# Reading the interface between an antibody and ThiS

A phenylalanine on a loop of ThiS offers its ring to both chains of an antibody. Around it lie other hydrophobic side chains, acidic groups and accessible stretches of backbone. The target is the thiamine biosynthesis protein ThiS from Cellulophaga, and the binder is an antibody Fv. All structures and changes in binding described here come from computation, not experiment.

Target sequence: MISIVVNEKRMGIEENSNVIHLLNHLKATQDGIAVAINSMVISKDFWKYEILFENDVVLIIKATQGG

Starting binder: VH: EVQLQQSGAELVKAGASVKLSCPASGLFLVRLVSHWVKQRPEQGLEWIGRIRPNYGQQKFDPKFQGKATITADTSSNTAYLQLSSLTSEDTAVYYCARFNIFNSDYWGQGTTLTVSS VL: DIQMTQSSSSFSVSLGDRVTITCKATEDIGHRLAWYQQKPGSAPRLLISGANKLQTGVPSRFSGSGSGKDYTLSITSLQTEDVATYYCQQNGDSRVTFGGGTKLEIK

The predicted pose of the binder on its target:
């Protein structure tokens, strides 16, 4: 288990989890969101490659169109 | 096709330093953690350490702290291993690898380092 | 630190054999275990991740099992191309540790 911060809340997740595993753990949709780790936006094509580490700060933001 | 093309064989005098390189082809590899592994002749695999790209976070096996330095250049998708104060115990093949633990891993062909007295 | 022990350094085997290679960790590693195959002159090849997840392109005669501290790689109906050295590896955020290897040799 590692400890990370997601949207300002600390949580535990299995070691060797990637962004996809995190989103599934949270039961979050993969559509219409942006993910940043430690202030760096991670594009959706790389989510399955981005391994999370202890104390990573993750932001999951709903991407909405402004009008 | 994904390839890790390690730098060529090195023959280096004891007491010197060497820097081995491992450029990768394949854009998706830029986010993978880079590892270095040592294998002395007819011996097993020894993990040296790893670096997390873009963040620079390194971790080493204690046996290699002070011996090895691992760096990465994300703009060229290249990892480096520097070994200092070489001795005959450093004669080995050195592999770089990018691990994707759930799908596959990617290994370079290995670089043979020979340390002469 | 987590150490990985493969109790046998070599096995003498015959074609068609069922071969079982064991790996023991010093503490519970929660399926953070991989199996690698290495032939002379080549880099290691990942066979199994997550203790039991067979990798793409690896023949189904290979399988992994185990939990906690004790893990097993099985090869059913051994073939000539399976003659190699096999390493277990625990992996996680903190460190990566390889077992000492088990070499298969034809009788």
């Amino acid at each position: 288990m590692i400890s990370i911060v997601v949207n300002e809340k600390r949580m535990g997740i299995e070691e060797n989890s990637n962004v996809i595993h995190l989103l599934n753990h949270l039961k979050a949709t993969q559509d219409g969101i942006a993910v940043a780790i430690n202030s760096m936006v991670i594009s959706k094509d790389f989510w399955k490659y981005e391994i999370l580490f202890e104390n990573d700060v993750v932001l999951i933001i709903k991407a909405t169109q402004g009008g | 096709e994904v390839q890790l093309q390690q730098s060529g064989a090195e023959l280096v005098k004891a007491g010197a330093s060497v820097k081995l390189s491992c450029p990768a082809s394949g854009l998706f590899l830029v986010r993978l953690v880079s590892h270095w592994v040592k294998q002395r002749p007819e011996q097993g695999l020894e993990w040296i350490g790893r670096i997390r790209p873009n963040y620079g976070q390194q971790k080493f096996d204690p046996k290699f702290q002070g011996k090895a330095t691992i760096t990465a250049d994300t703009s060229s998708n290249t990892a480096y291993l520097q070994l200092s104060s070489l001795t005959s115990e450093d004669t080995a093949v050195y592999y770089c690898a990018r691990f994707n633990i759930f799908n596959s891993d990617y290994w370079g062909q290995g670089t043979t380092l020979t340390v002469s007295s | 630190d987590i150490q990985m022990t493969q109790s046998s350094s070599s096995f003498s085997v015959s074609l068609g054999d069922r071969v079982t290679i064991t790996c023991k960790a010093t503490e519970d590693i929660g399926h953070r275990l991989a199996w690698y195959q290495q032939k002379p002159g080549s880099a290691p090849r990942l066979l199994i991740s997550g203790a039991n997840k067979l990798q793409t392109g690896v023949p189904s005669r290979f399988s992994g099992s185990g939990s906690g501290k004790d893990y097993t790689l099985s090869i059913t109906s051994l073939q000539t191309e399976d003659v190699a050295t096999y390493y277990c590896q625990q992996n996680g955020d903190s460190r990566v540790t390889f077992g000492g290897g088990t070499k298969l040799e034809i009788k």

Numbering runs sequentially along each chain. Binder residues are marked VH or VL, and residues without a chain label belong to the target.

The phenylalanine is F53, met at the start by VH V33, VH R50, VH R52 and VL D93. CDR-H1 lies against F46 and Y49, while CDR-H3 and the light chain gather around E15 and N16. Each design is built from the best design so far and compared with it.

## VH R31F, VL N91Y and VL G92K

With VH R31F, VL N91Y and VL G92K, predicted binding is weaker. VH R31 in CDR-H1 originally rests on F46 and forms a salt bridge with E50, which phenylalanine cannot reproduce. The CDR-L3 swaps add bulk beside N16, where VL N91 makes a backbone hydrogen bond. No reliable pose emerges, so the cause stays open.

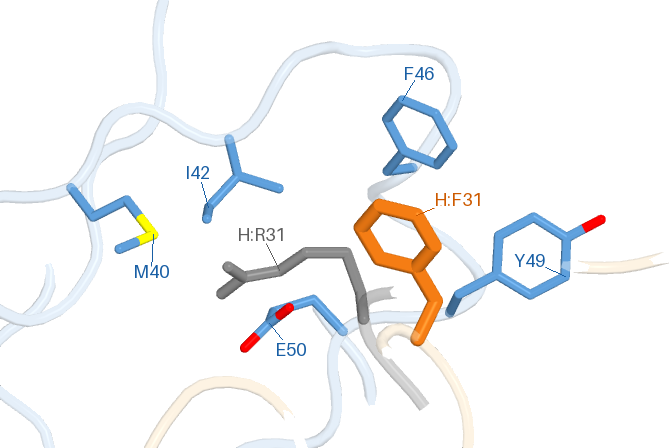
VH R31F near M40, I42, F46, Y49 and E50, with the old side chain gray, the new one orange and target residues blue. Dashes in these pictures mark polar contacts in a single prediction; only those that persist from model to model count as bonds in the text.

## VH R31Y and VH F102Y

Pairing VH R31Y with VH F102Y leaves predicted affinity about the same. Tyrosine gives up the charge that pairs VH R31 with E50, and adds a hydroxyl to the CDR-H3 ring lying against N16 and H21. The pose is too uncertain to show what either does, and neither is kept.

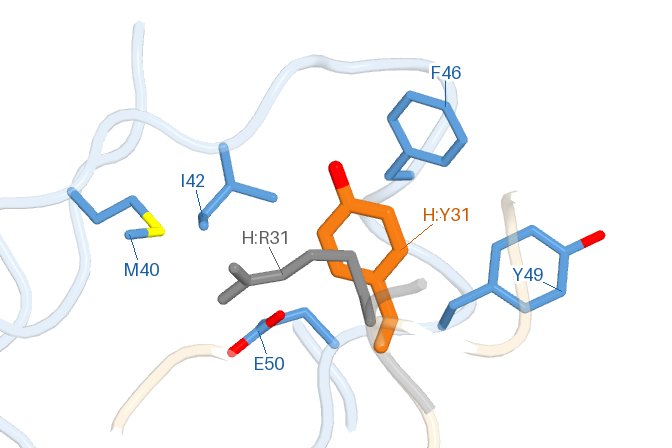
VH R31Y beside M40, I42, F46, Y49 and E50.

## VH F102Y

VH F102Y alone ranks about level with the start. The tyrosine lies against N16 and H21 just as phenylalanine does, with no evident hydrogen bond for its hydroxyl. Elsewhere, VL D93 comes close to the like-charged E15. The starting design stays.

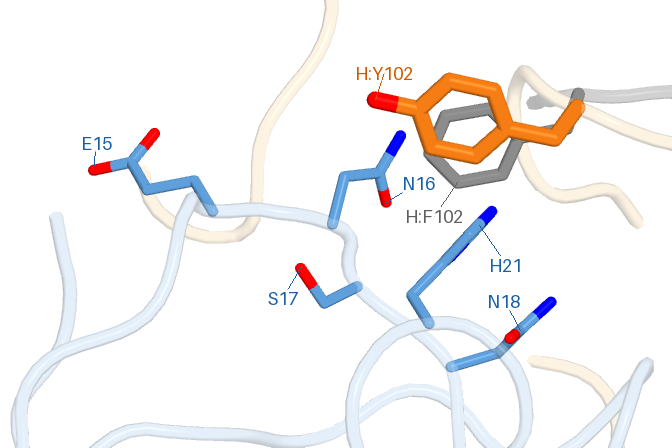
VH F102Y with E15, N16, S17, N18 and H21.

## VH L27V and VH N54I

The modelled interaction gets weaker with VH L27V and VH N54I. VH L27 only grazes F46, and VH N54 in CDR-H2 leans on M40. Isoleucine seems a natural neighbour for methionine, but both new residues branch near the backbone and might strain their loops. The new contacts cannot be placed with confidence.

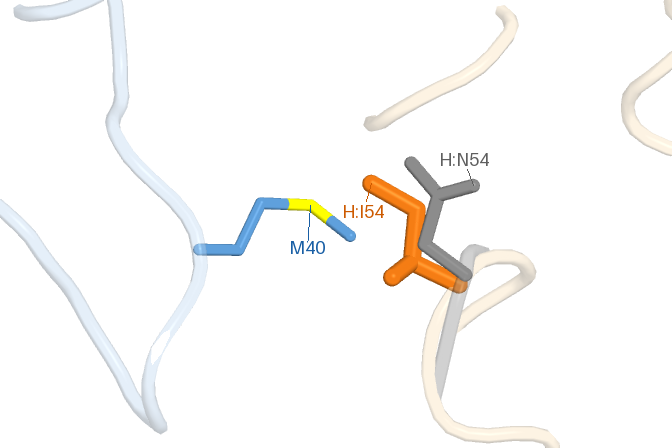
VH N54I near M40, with the variant laid onto the earlier pose.

## VH R52N and VH Y55R

The design carrying VH R52N and VH Y55R ranks worse. VH R52 hydrogen-bonds to the I51 backbone, lies against F53 and pairs with D56, while VH Y55 bonds to the I37 backbone. Asparagine lacks arginine's reach and charge, a plausible cost, although there is no dependable pose and the swaps are not separated.

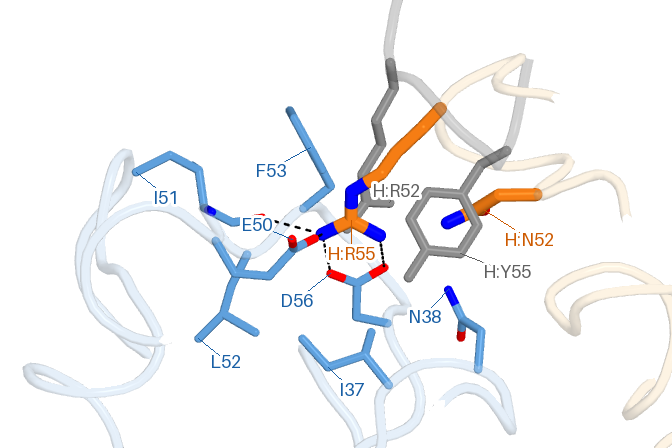
VH Y55R and VH R52N among I37, N38, E50, I51, L52, F53 and D56.

## VH R31Y, VH N54R, VH Y55F and VL N91I

Combining VH R31Y, VH N54R, VH Y55F and VL N91I makes predicted affinity higher, and this becomes the best design so far. VH Y31 stays on F46 but loses the salt bridge to E50. VH R54 takes over that pairing and also lies along M40 and I42. VH F55 trades the hydrogen bond to I37 for packing against I37, N38 and M40.

VL I91 loses the backbone bond to N16 and only brushes E15 and N16, while VL D93 gains a bond to the E54 backbone. Fuller cover of the hydrophobic patch around M40 may explain the gain, but no single swap can claim it.

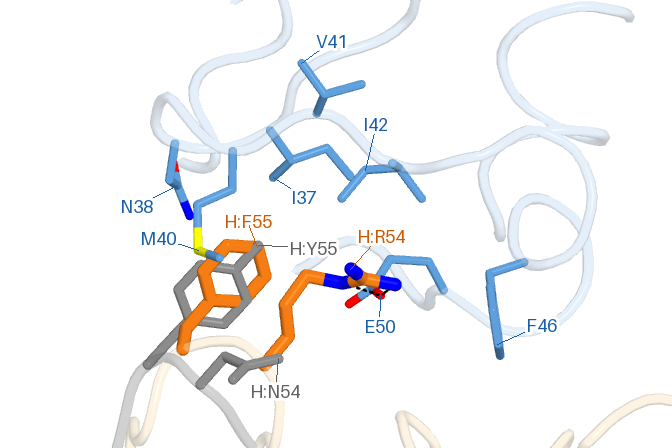
VH Y55F and VH N54R with I37, N38, M40, V41, I42, F46 and E50.

## VH F28I, VH L32F and VL R32N

After VH F28I, VH L32F and VL R32N, predicted binding is weaker. The VH swaps reshape the pair that rests on Y49, and the CDR-L1 swap removes the charge behind a salt bridge with E15. Either could matter, and the uncertain pose cannot decide between them.

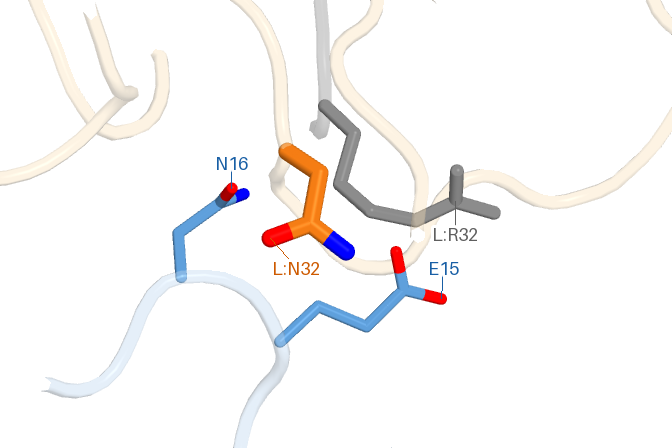
VL R32N beside E15 and N16.

## VH F28W, VH R54Y and VL D93H

VH F28W, VH R54Y and VL D93H together rank far worse. They enlarge the ring that meets Y49, remove the charge VH R54 offers E50, and replace an aspartate that touches I2 and F53 and bonds to the E54 backbone. Crowding is conceivable, but no trustworthy pose is available to show it.

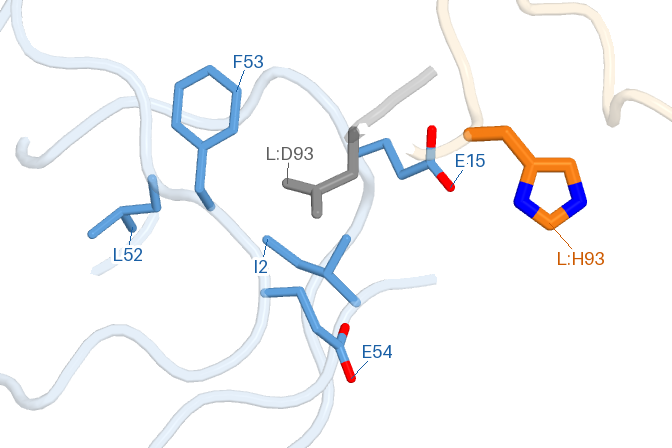
VL D93H near I2, E15, L52, F53 and E54, with the variant laid onto the earlier pose.

## VH I101G

With VH I101G, the modelled interaction gets stronger, and the swap is carried forward. By now the isoleucine only skims N16, and glycine makes similarly faint contact with N16 and I51. The contacts do not explain the gain. Shedding a branched side chain may let CDR-H3 adopt a more comfortable shape.

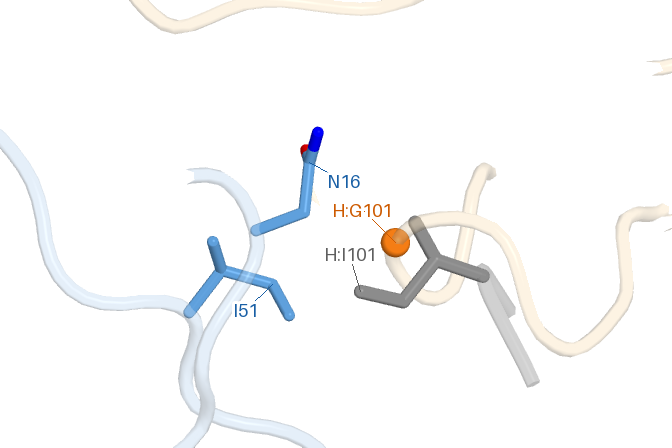
VH I101G with N16 and I51.

## VH V30T and VL R95S

Predicted affinity is lower for VH V30T with VL R95S. Valine sits against F46, whereas threonine, similar in shape but polar, holds no lasting contact. VL position 95 has no stable target contact before or after. VL D93 gains packing on E54, but VH F102 slips off N16. The lost hydrophobic contacts may account for the decline.

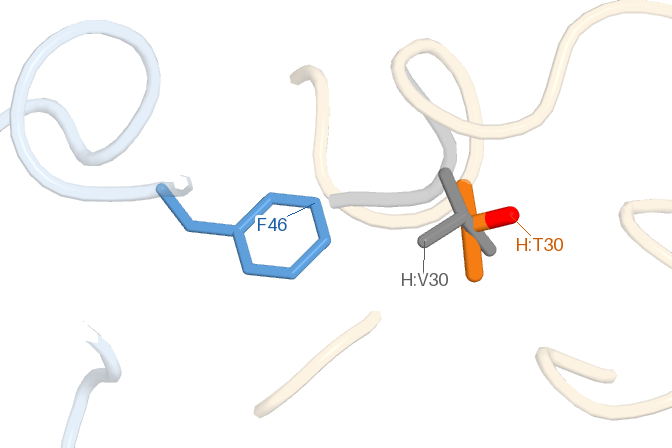
VH V30T next to F46.

## VH R52K, VH N100L, VL R32K and VL D93M

A design with VH R52K, VH N100L, VL R32K and VL D93M has much weaker predicted binding. VH R52 now pairs with both E50 and D56, and VL R32 with E15. Lysine keeps the charge but lacks the flat guanidinium group that can bond in several directions. The other swaps put nonpolar side chains near K48, Y49 and I51, and in place of the hydrogen-bonding VL D93. With the pose unresolved, the loss cannot be apportioned.

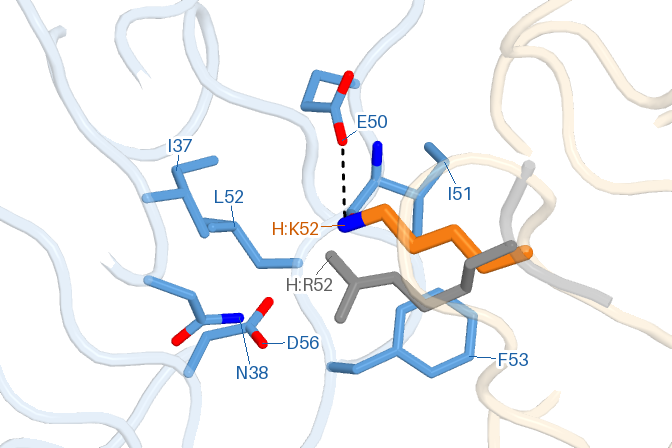
VH R52K among I37, N38, E50, I51, L52, F53 and D56.

## VH P53I

The single swap VH P53I ranks far worse. Neither residue holds a contact with the target, yet VH V30 leaves F46, VH R54 loses packing on E50, and VL D93 loses its bond to the E54 backbone. Proline restricts backbone motion, so it probably holds CDR-H2 in a shape on which the wider interface depends.

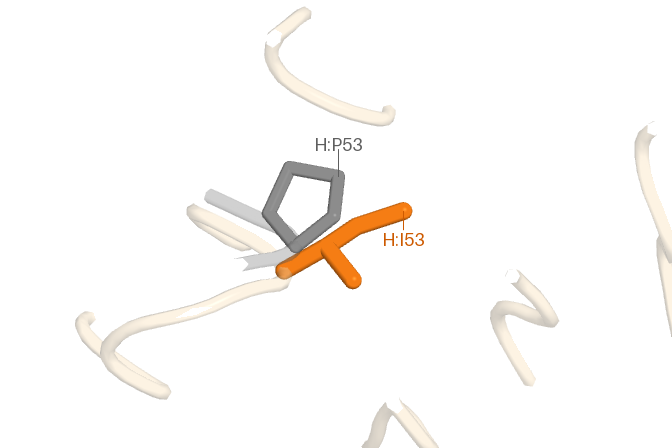
VH P53I, with no target residue close enough to be drawn.

## VH V30T, VH Q57T and VH F102Y

The modelled interaction gets much weaker with VH V30T, VH Q57T and VH F102Y. VH T30 again fails to hold F46, and VH T57 loses a glancing contact with N38. VH Y102 rests on H21, where the phenylalanine rests on N16. A second decline involving VH V30T casts suspicion on it without isolating it.

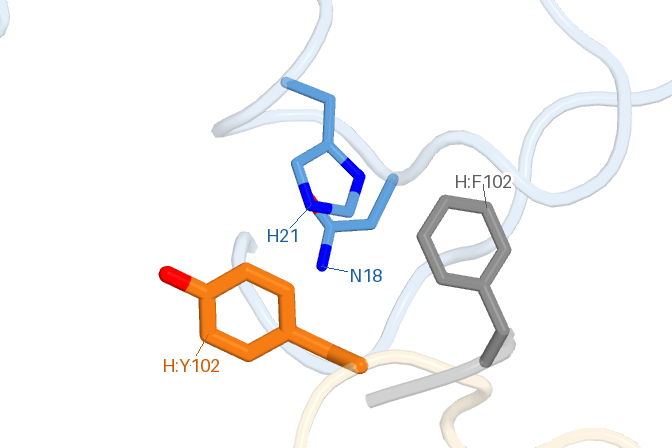
VH F102Y near N18 and H21, with the old binder laid onto the new pose.

## VH N103D

VH N103D makes little difference to predicted affinity and is not adopted. Neither form of this CDR-H3 residue engages the target steadily. VH F102 gains contact with H21 while VH L32 loses Y49, shifts that may offset each other.

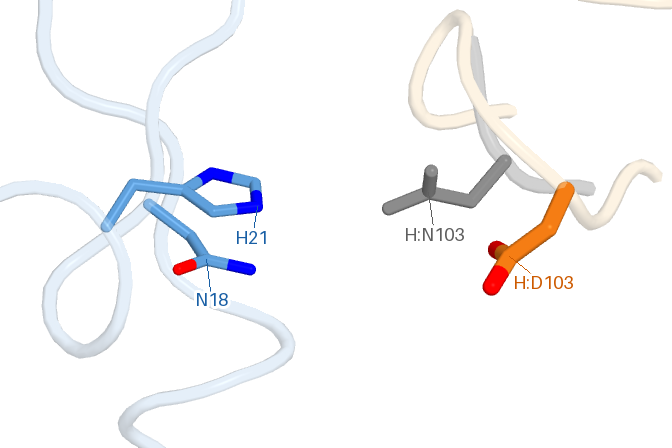
VH N103D with N18 and H21.

## VH F102Y and VH N103D

When VH F102Y and VH N103D come together, predicted binding is stronger, and both join the best design so far. Where phenylalanine meets only N16, tyrosine covers N16 and H21 and hydrogen-bonds to N18. VH D103 still has no stable target contact.

Neither swap helps alone, though the lone tyrosine was tried on the starting design. The aspartate may help position its neighbour, making the tyrosine's value depend on its surroundings.

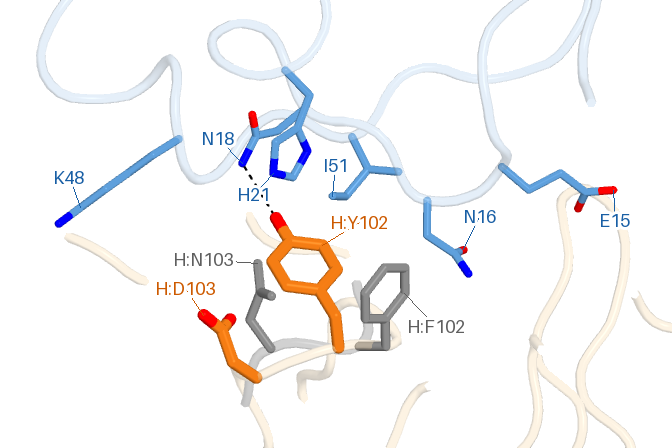
VH F102Y and VH N103D with E15, N16, N18, H21, K48 and I51.

## VH R50F and VH N100S

With VH R50F and VH N100S, the design ranks worse. VH F50 meets F53 as the arginine does, but a ring cannot offer the cation–π attraction that arginine might. VH N100 rests against I51, whereas the shorter serine only brushes K48 and I51. Either change could underlie the loss.

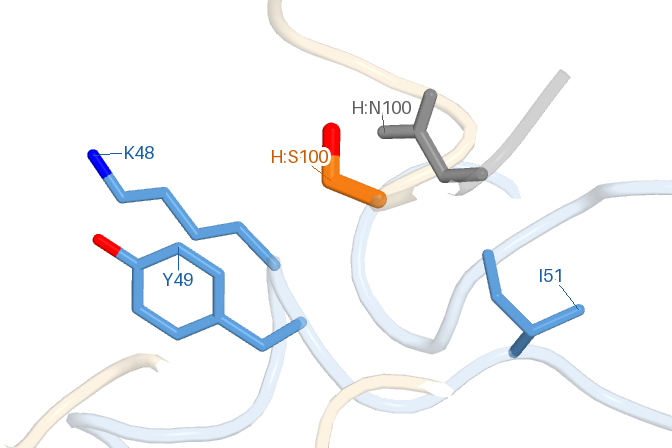
VH N100S beside K48, Y49 and I51.

## VH L29V, VH R54H and VL R95S

VH L29V, VH R54H and VL R95S give higher predicted affinity, and all are kept. VH H54 retains M40 but gives up I42 and the salt bridge with E50. The other swapped positions make no lasting target contact before or after.

Around them, VH F28 gains F46, VH Y31 reaches I42, and VH N100 forms a backbone hydrogen bond to N16, while VH V30 leaves F46 and VH V33 leaves I51. The gain may come from this resettling, though no swap is isolated. VL R95S has now appeared in both a worse and a better design.

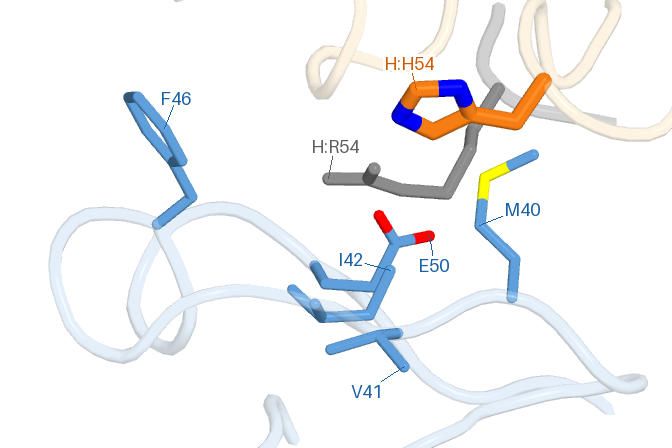
VH R54H with M40, V41, I42, F46 and E50.

## What ThiS asks of a binder

This last design is the best overall. It ranks far better than the start, and its interface is predicted with confidence. It carries VH L29V, R31Y, N54H, Y55F, I101G, F102Y and N103D, with VL N91I and R95S.

Final binder: VH: EVQLQQSGAELVKAGASVKLSCPASGLFVVYLVSHWVKQRPEQGLEWIGRIRPHFGQQKFDPKFQGKATITADTSSNTAYLQLSSLTSEDTAVYYCARFNGYDSDYWGQGTTLTVSS VL: DIQMTQSSSSFSVSLGDRVTITCKATEDIGHRLAWYQQKPGSAPRLLISGANKLQTGVPSRFSGSGSGKDYTLSITSLQTEDVATYYCQQIGDSSVTFGGGTKLEIK

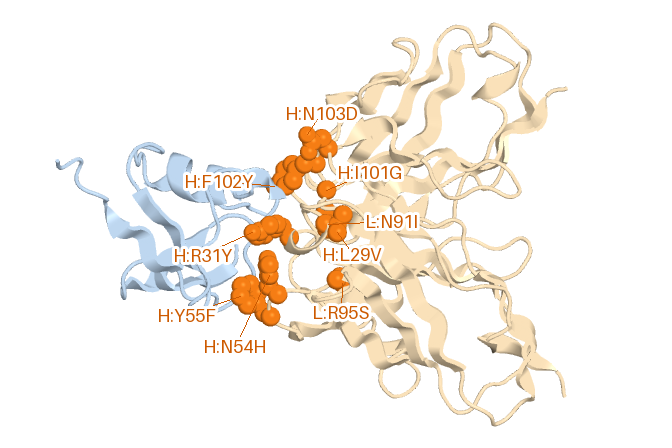
The final complex, with the target pale blue, the binder pale orange and side chains that differ from the start as orange spheres.

The predictions favor aromatic and hydrophobic cover over the target's nonpolar surface: VH F28, Y31 and L32 across I42, F46 and Y49, and VH F55 over I37, N38 and M40, with VH H54 alongside. They favor keeping VH V33 and R50 against F53, and arginines at VH 52, facing E50 and D56, and VL 32, facing E15. A salt bridge from VH 31 or VH 54 appears dispensable.

Around N16, the favored CDR-H3 has asparagine at VH 100, glycine at VH 101, and tyrosine at VH 102 accompanied by aspartate at VH 103. VL D93 bonds to the backbones of E15 and E54, despite their like charge.

The clearest thing to avoid is replacing VH P53 with a bulky residue such as isoleucine. Threonine at VH 30 and substitutions at VH F28, VH R52, VL R32 or VL D93 also accompany weaker predicted binding, though only in combination with other swaps. For this target, the predictions reward the residues that appear to shape a loop as well as those that touch the surface.